# Reading an antibody interface with a HIRAN domain protein, swap by swap

Target, a HIRAN domain-containing protein from Microbacteriaceae (possibly just one domain of it): MGLLDWLGRRRPPTVSPGSAGTPAEPILVSRRETASGITVSAYAPGGRPDGYVSPYLSADEANELLRLSDRGLPNLRIVEFHGEWWLSETSTGRLVNAGSLALRRLGIWSVRVRGEEHAPGNLRIGPAELVREPENEFDANAVAVYQDGIRCGYWNKGAARSLAKLLDSGRMLSAYAISAHPPKLVAAEPPILAHLIGGLRP

Starting antibody Fv: VH: QVQLVQSGAEVKKPGASVKVSCKAFGYTSDKYYMHWVRQAPGQGLEWVGWIIVILGYPNYAQKFQGRVTMTRDTSISTAYMELSRLRSDDTAVYYCARHDLIDDEDPYMAYWGQGTMVTVSS VL: DIQMTQSPSSVSASVGDRVTIACRASQSVSSYLNWYQQRPGKAPQLLIYAASKLQSGVPSRFSGSGSGTDFTLTINSLQPEDFATYYCQQENSYNVTFGGGTKLEIK

Binder residues are marked HC (heavy chain) or LC (light chain), and unmarked residues belong to the target. Numbering runs sequentially along each chain and follows no antibody scheme.

The site has two chemically different parts. Helical residues Pro190, Pro191, Leu193, Ala194 and Ile197 form a largely nonpolar surface with Met172 and Tyr176. The polar part includes the loop residues Ser69, Asp70 and Arg71, plus Arg77 on a strand. All structures and binding effects described here are computed predictions, and none has been measured.

## 1. HC I52F and I54M

The first candidate swaps two CDR-H2 isoleucines for phenylalanine and methionine. HC Ile52 rests on target Pro190 and Ala194, and HC Ile54 on Tyr176 and Ile197.

Predicted affinity decreases sharply, so the starting design stays. No reliable binding pose emerges. A bulky ring and a flexible chain may fit this surface less well than compact, branched side chains, but their effects can't be separated.

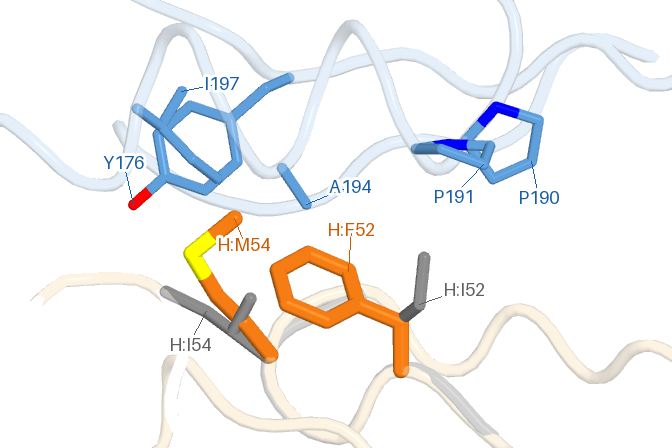
HC I52F and I54M laid onto the earlier pose, with old side chains gray, new ones orange, and target Tyr176, Pro190, Ala194 and Ile197 blue. The close-ups each come from a single predicted structure, whose polar contacts are dashed; the text goes by what most predictions agree on, which may be fewer bonds.

## 2. HC L55W and Y57N

Also in CDR-H2, HC Leu55 touches target Pro190, Leu193 and Ala194, while HC Tyr57 lies against Met172, Ser174 and Pro190. They become tryptophan and asparagine.

The pair is predicted to impair binding severely and is dropped. The model cannot place the antibody with confidence. Crowding by tryptophan, loss of the tyrosine ring, or both could be responsible.

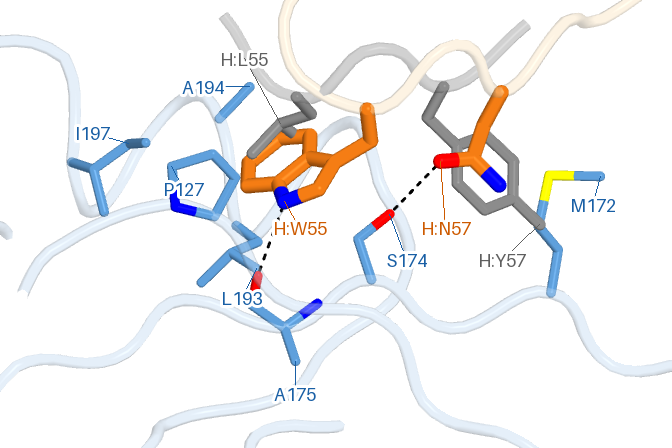
HC L55W and Y57N near target Met172, Ser174, Leu193 and Ala194.

## 3. HC Y33D

HC Tyr33 in CDR-H1 only grazes target Pro191. This candidate puts aspartate there.

Predicted affinity is far lower, with no dependable pose, and tyrosine stays. So light a contact hardly explains the loss. The ring may support the neighboring loops, or a charge may be unwelcome beside the nonpolar helix.

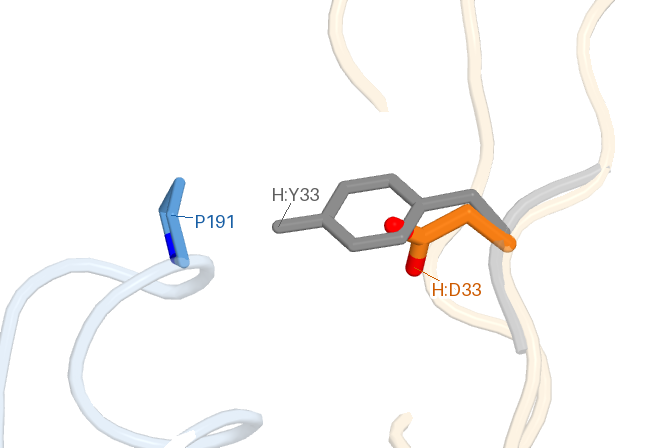
HC Y33D laid onto the earlier pose beside target Pro191.

## 4. HC L55E

Here HC Leu55 alone changes, putting glutamate where leucine meets target Pro190, Leu193 and Ala194.

The swap is predicted to impair binding greatly and is set aside. The bound arrangement is uncertain, but those target side chains offer a carboxylate nothing in return for shedding its water. Together with candidate 2, this suggests a preference for a medium-sized hydrophobe.

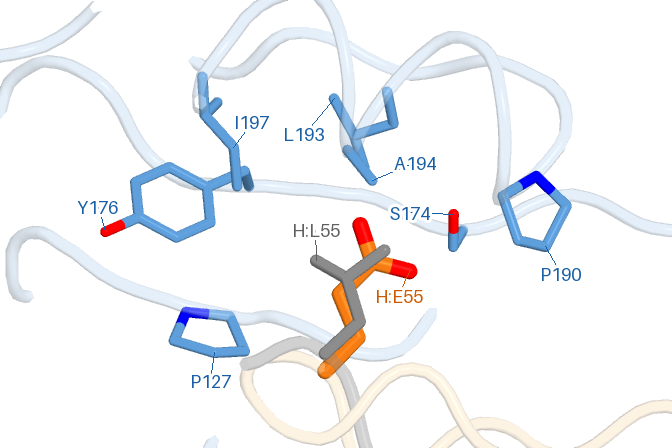
HC L55E laid onto the earlier pose near target Pro190, Leu193, Ala194 and Ile197.

## 5. LC Y32H

In CDR-L1, LC Tyr32 leans on target Asp70 and Arg71. Histidine offers a smaller, more polar ring.

Predicted affinity decreases steeply, leaving the start as the best design so far. There is no trustworthy pose to inspect. Histidine may be a poor match for this loop in both packing and hydrogen-bond geometry.

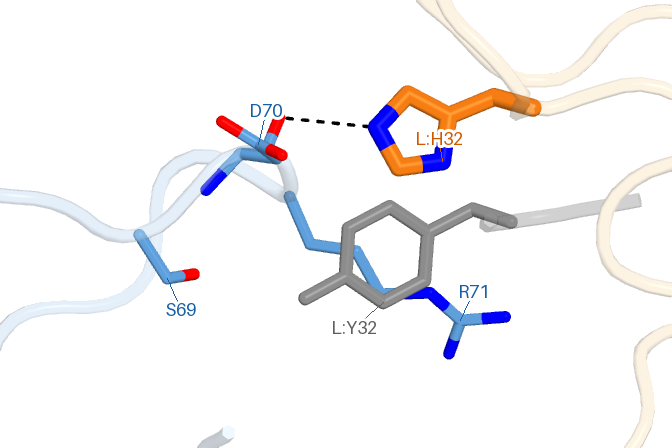
LC Y32H beside target Ser69, Asp70 and Arg71.

## 6. HC D104T

HC Asp104 in CDR-H3 forms a salt bridge with target Arg77. Threonine replaces its charge with a hydroxyl and a methyl group.

This is predicted to improve binding, and the swap is carried forward. The backbone of HC Thr104 hydrogen-bonds to Arg71, while the salt bridge and the contact between HC Ile54 and Tyr176 disappear. Branched threonine may favor a loop shape that is worth more than the charge pair.

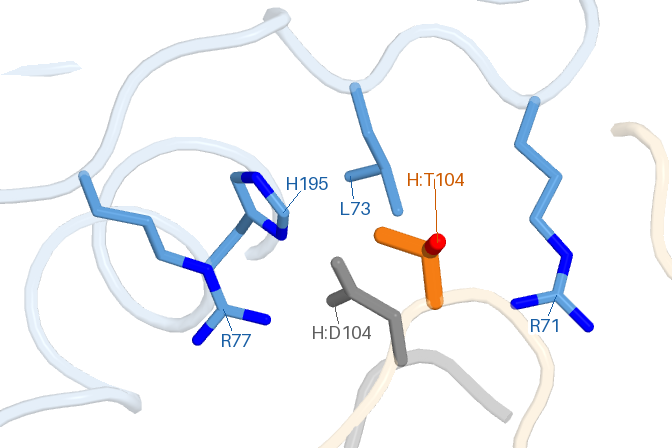
HC D104T among target Arg71, Leu73, Arg77 and His195.

## 7. HC K31H and LC Y32W

HC Lys31 in CDR-H1 touches target Gly198 and hydrogen-bonds to the backbone of Gly198 and Leu200. It becomes histidine, while LC Tyr32, against Asp70 and Arg71, becomes tryptophan.

Compared with the best design so far, predicted affinity is much lower, and neither swap is kept. The pose is unresolved. Histidine may lack the reach to bond at the helix end, or tryptophan may crowd the loop.

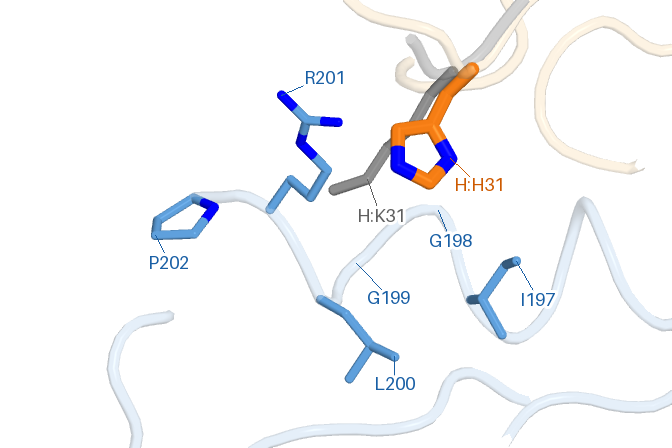
HC K31H near target Gly198, Gly199, Leu200 and Arg201.

## 8. HC W50I

HC Trp50 in CDR-H2 sits against target Pro191 and is swapped for isoleucine.

A large decrease in predicted affinity follows, so tryptophan remains. No convincing complex is modelled. Aromatic faces pack well against proline rings, and a smaller aliphatic side chain probably cannot supply the same surface.

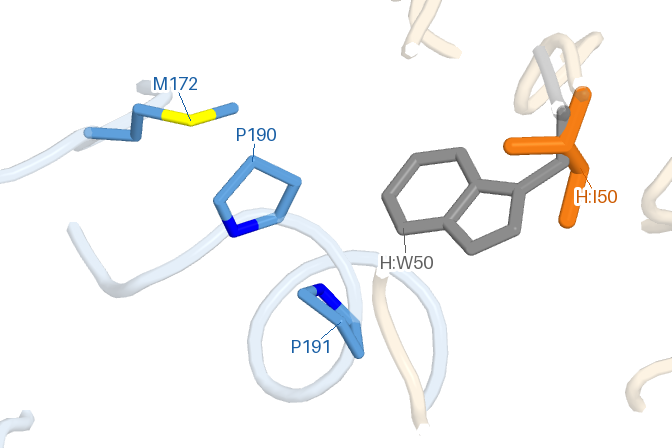
HC W50I with target Met172, Pro190 and Pro191.

## 9. HC H99E

HC His99 in CDR-H3 makes only marginal contact with target Arg71. This candidate substitutes glutamate.

Predicted affinity increases, and the swap joins HC D104T. HC Glu99 forms a salt bridge with Arg71, making charge complementarity the likely reason. Elsewhere, HC Ile54 regains Tyr176, and LC Tyr94 stops packing against Glu189.

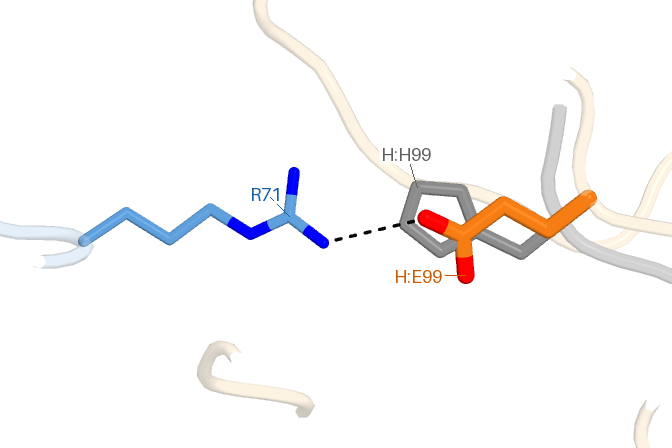
HC H99E beside target Arg71.

## 10. LC N92K

LC Asn92 in CDR-L3, which just brushes target Arg71, becomes lysine.

Predicted affinity is higher, making this the best design so far. LC Lys92 lies against Asp70 without a salt bridge. Arg71 gains backbone-mediated hydrogen bonds with LC Glu91 and LC Tyr94, plus packing from the latter. Hydrogen bonds from LC Ser93 to Arg71 and from LC Tyr94 to Glu189 are lost. The benefit may reflect how the loop settles in this particular design more than any contact of the lysine itself.

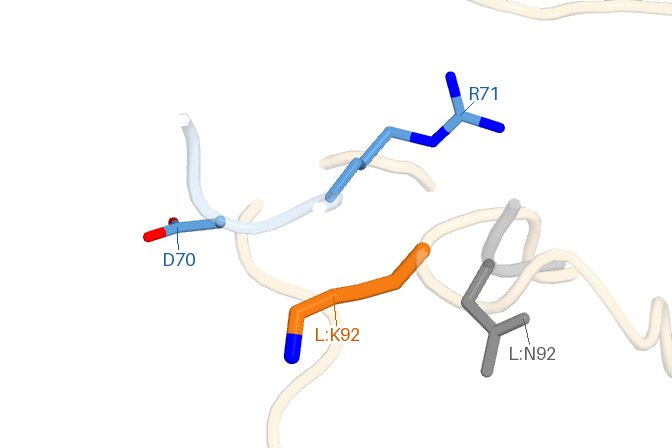
LC N92K next to target Asp70 and Arg71.

## 11. HC L101D

HC Leu101 in CDR-H3 covers target Ala194 and Gly198. Aspartate is shorter and negatively charged.

The swap is predicted to impair binding heavily and is discarded. HC Asp101 holds no lasting target contact, although HC Ile102 now meets Ala194. Alanine and glycine probably leave a shallow nonpolar patch that suits leucine far better than a carboxylate.

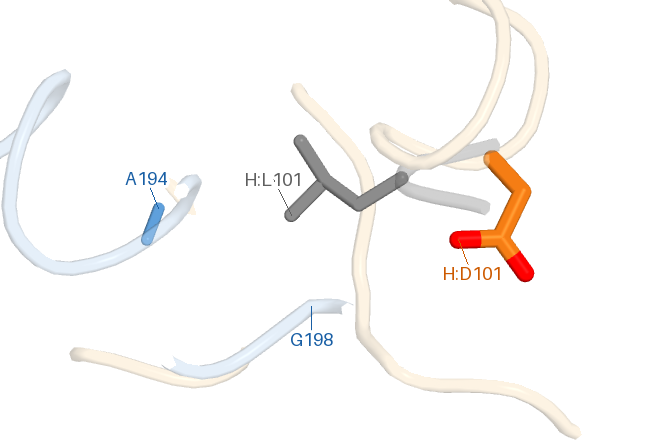
HC L101D with target Ala194 and Gly198.

## 12. HC L101H

The same HC Leu101, over target Ala194 and Gly198, now becomes histidine.

Predicted affinity is again far lower, and leucine is retained. HC His101 also fails to engage the target consistently. Since a mostly neutral ring suffers too, lost hydrophobic packing is a likelier explanation than charge alone.

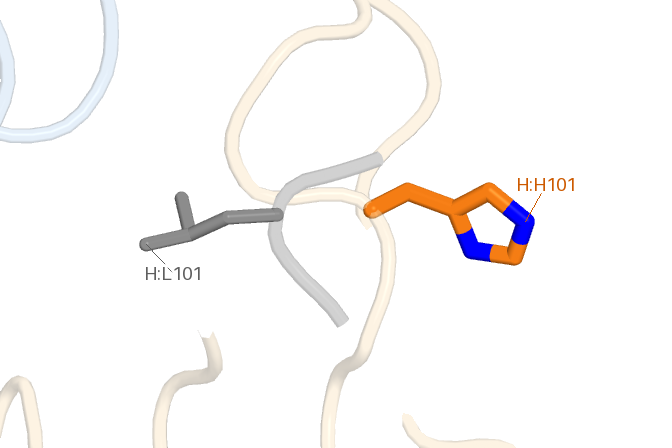
HC L101H with the old binder laid onto the new pose and no target residue close enough to draw.

## 13. HC Y108R and LC V96S

HC Tyr108 in CDR-H3 becomes arginine, and LC Val96 in CDR-L3 becomes serine. Neither original residue has a persistent target contact.

Together they are predicted to improve binding, and both are kept. The new residues have no stable target contacts either. However, the HC Glu99 bridge to Arg71 and the packing of LC Tyr32 on Asp70, which come and go between models, reappear. An indirect effect on loop positioning is plausible, though neither swap can be credited alone.

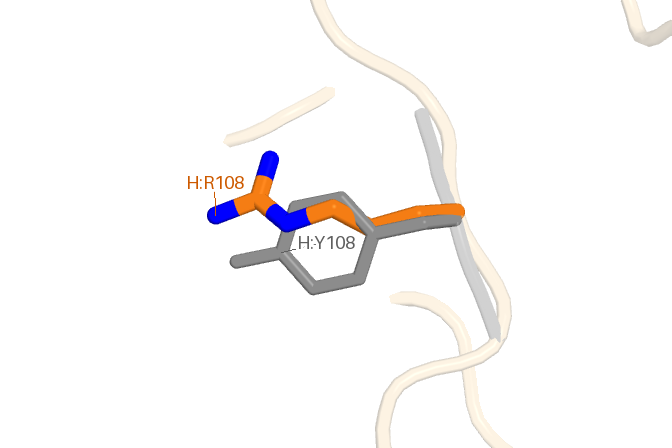
HC Y108R, with no target residue near enough to show.

## 14. LC Y32A

This candidate trims LC Tyr32 to alanine, removing the ring that meets target Asp70 and Arg71.

Predicted affinity decreases, so tyrosine stays. LC Ala32 touches only Arg71. New hydrogen bonds link LC Ser31 to Asp70 and the HC Pro107 backbone to Arg71, and HC Ile52 reaches Pro191. Meanwhile, HC Leu55 loses Ala194, HC Leu101 loses Gly198, and HC Ile102 loses its backbone bond to Arg77.

Tyrosine may therefore help seat the whole antibody. The penalty is milder than histidine's in an earlier background, perhaps because alanine removes packing without adding a mismatched polar group.

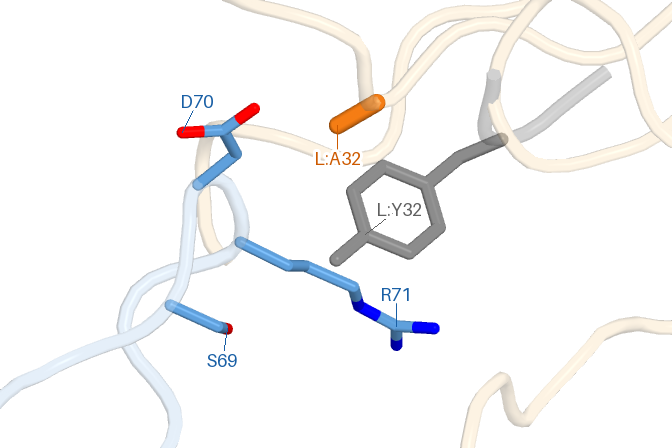
LC Y32A beside target Ser69, Asp70 and Arg71.

## 15. LC K92N

LC Lys92, resting against target Asp70, returns to asparagine.

Predicted affinity is essentially unchanged, and the best design so far keeps lysine. LC Asn92 only skims Asp70 and Arg71, while HC Glu105 gains contact with His195. The HC Glu99 salt bridge, the HC Lys31 bond to Leu200 and the HC Leu101 contact with Gly198 drop out. Lysine thus seems dispensable in this background, and individual modelled contacts do not reliably track the outcome.

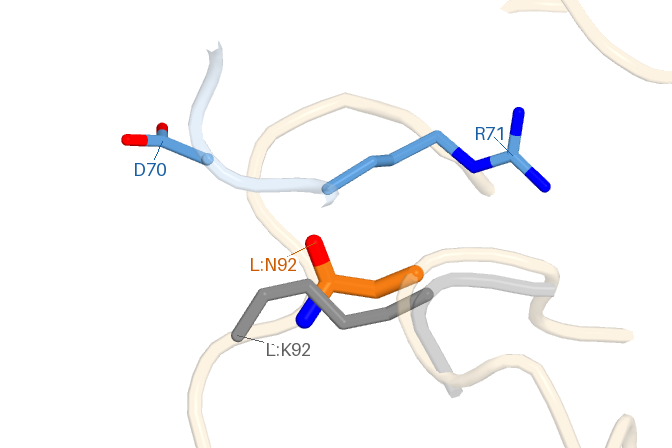
LC K92N next to target Asp70 and Arg71.

## The resulting design

Candidate 13 is the best overall, carrying HC H99E, D104T and Y108R with LC N92K and V96S. Its predicted affinity is far higher than that of the start, and its interface is modelled with confidence.

Final sequence: VH: QVQLVQSGAEVKKPGASVKVSCKAFGYTSDKYYMHWVRQAPGQGLEWVGWIIVILGYPNYAQKFQGRVTMTRDTSISTAYMELSRLRSDDTAVYYCAREDLIDTEDPRMAYWGQGTMVTVSS VL: DIQMTQSPSSVSASVGDRVTIACRASQSVSSYLNWYQQRPGKAPQLLIYAASKLQSGVPSRFSGSGSGTDFTLTINSLQPEDFATYYCQQEKSYNSTFGGGTKLEIK

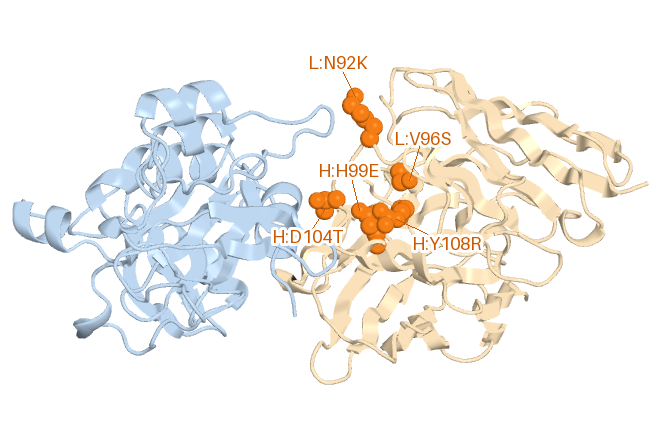
The whole final complex, with the target pale blue, the binder pale orange, and side chains that differ from the start as orange spheres.

## What this target wants

On the nonpolar surface, the predictions favor closely fitted hydrophobes: aromatic HC Trp50 on Pro191, HC Leu55 over Pro190, Leu193 and Ala194, and HC Leu101 over Ala194 and Gly198. HC Ile52, HC Ile54 and HC Tyr57 extend that cover, and HC Lys31 bonds to the Leu200 backbone, although these four are only tested in paired swaps.

Around Arg71, they favor tyrosine at LC 32 and an acid at HC 99, alongside the existing salt bridge from LC Glu91. Neutral threonine is preferred to aspartate at HC 104, where it hydrogen-bonds to Arg71, Arg77 and His195 in the final model. HC Arg108 and LC Ser96 are favored as a pair, while LC 92 accepts lysine or asparagine in the final background.

The predictions argue against charged or polar replacements for the helix-facing leucines, and against shrinking HC Trp50 or LC Tyr32. They also disfavor aspartate in place of HC Tyr33, even though that ring scarcely reaches the target.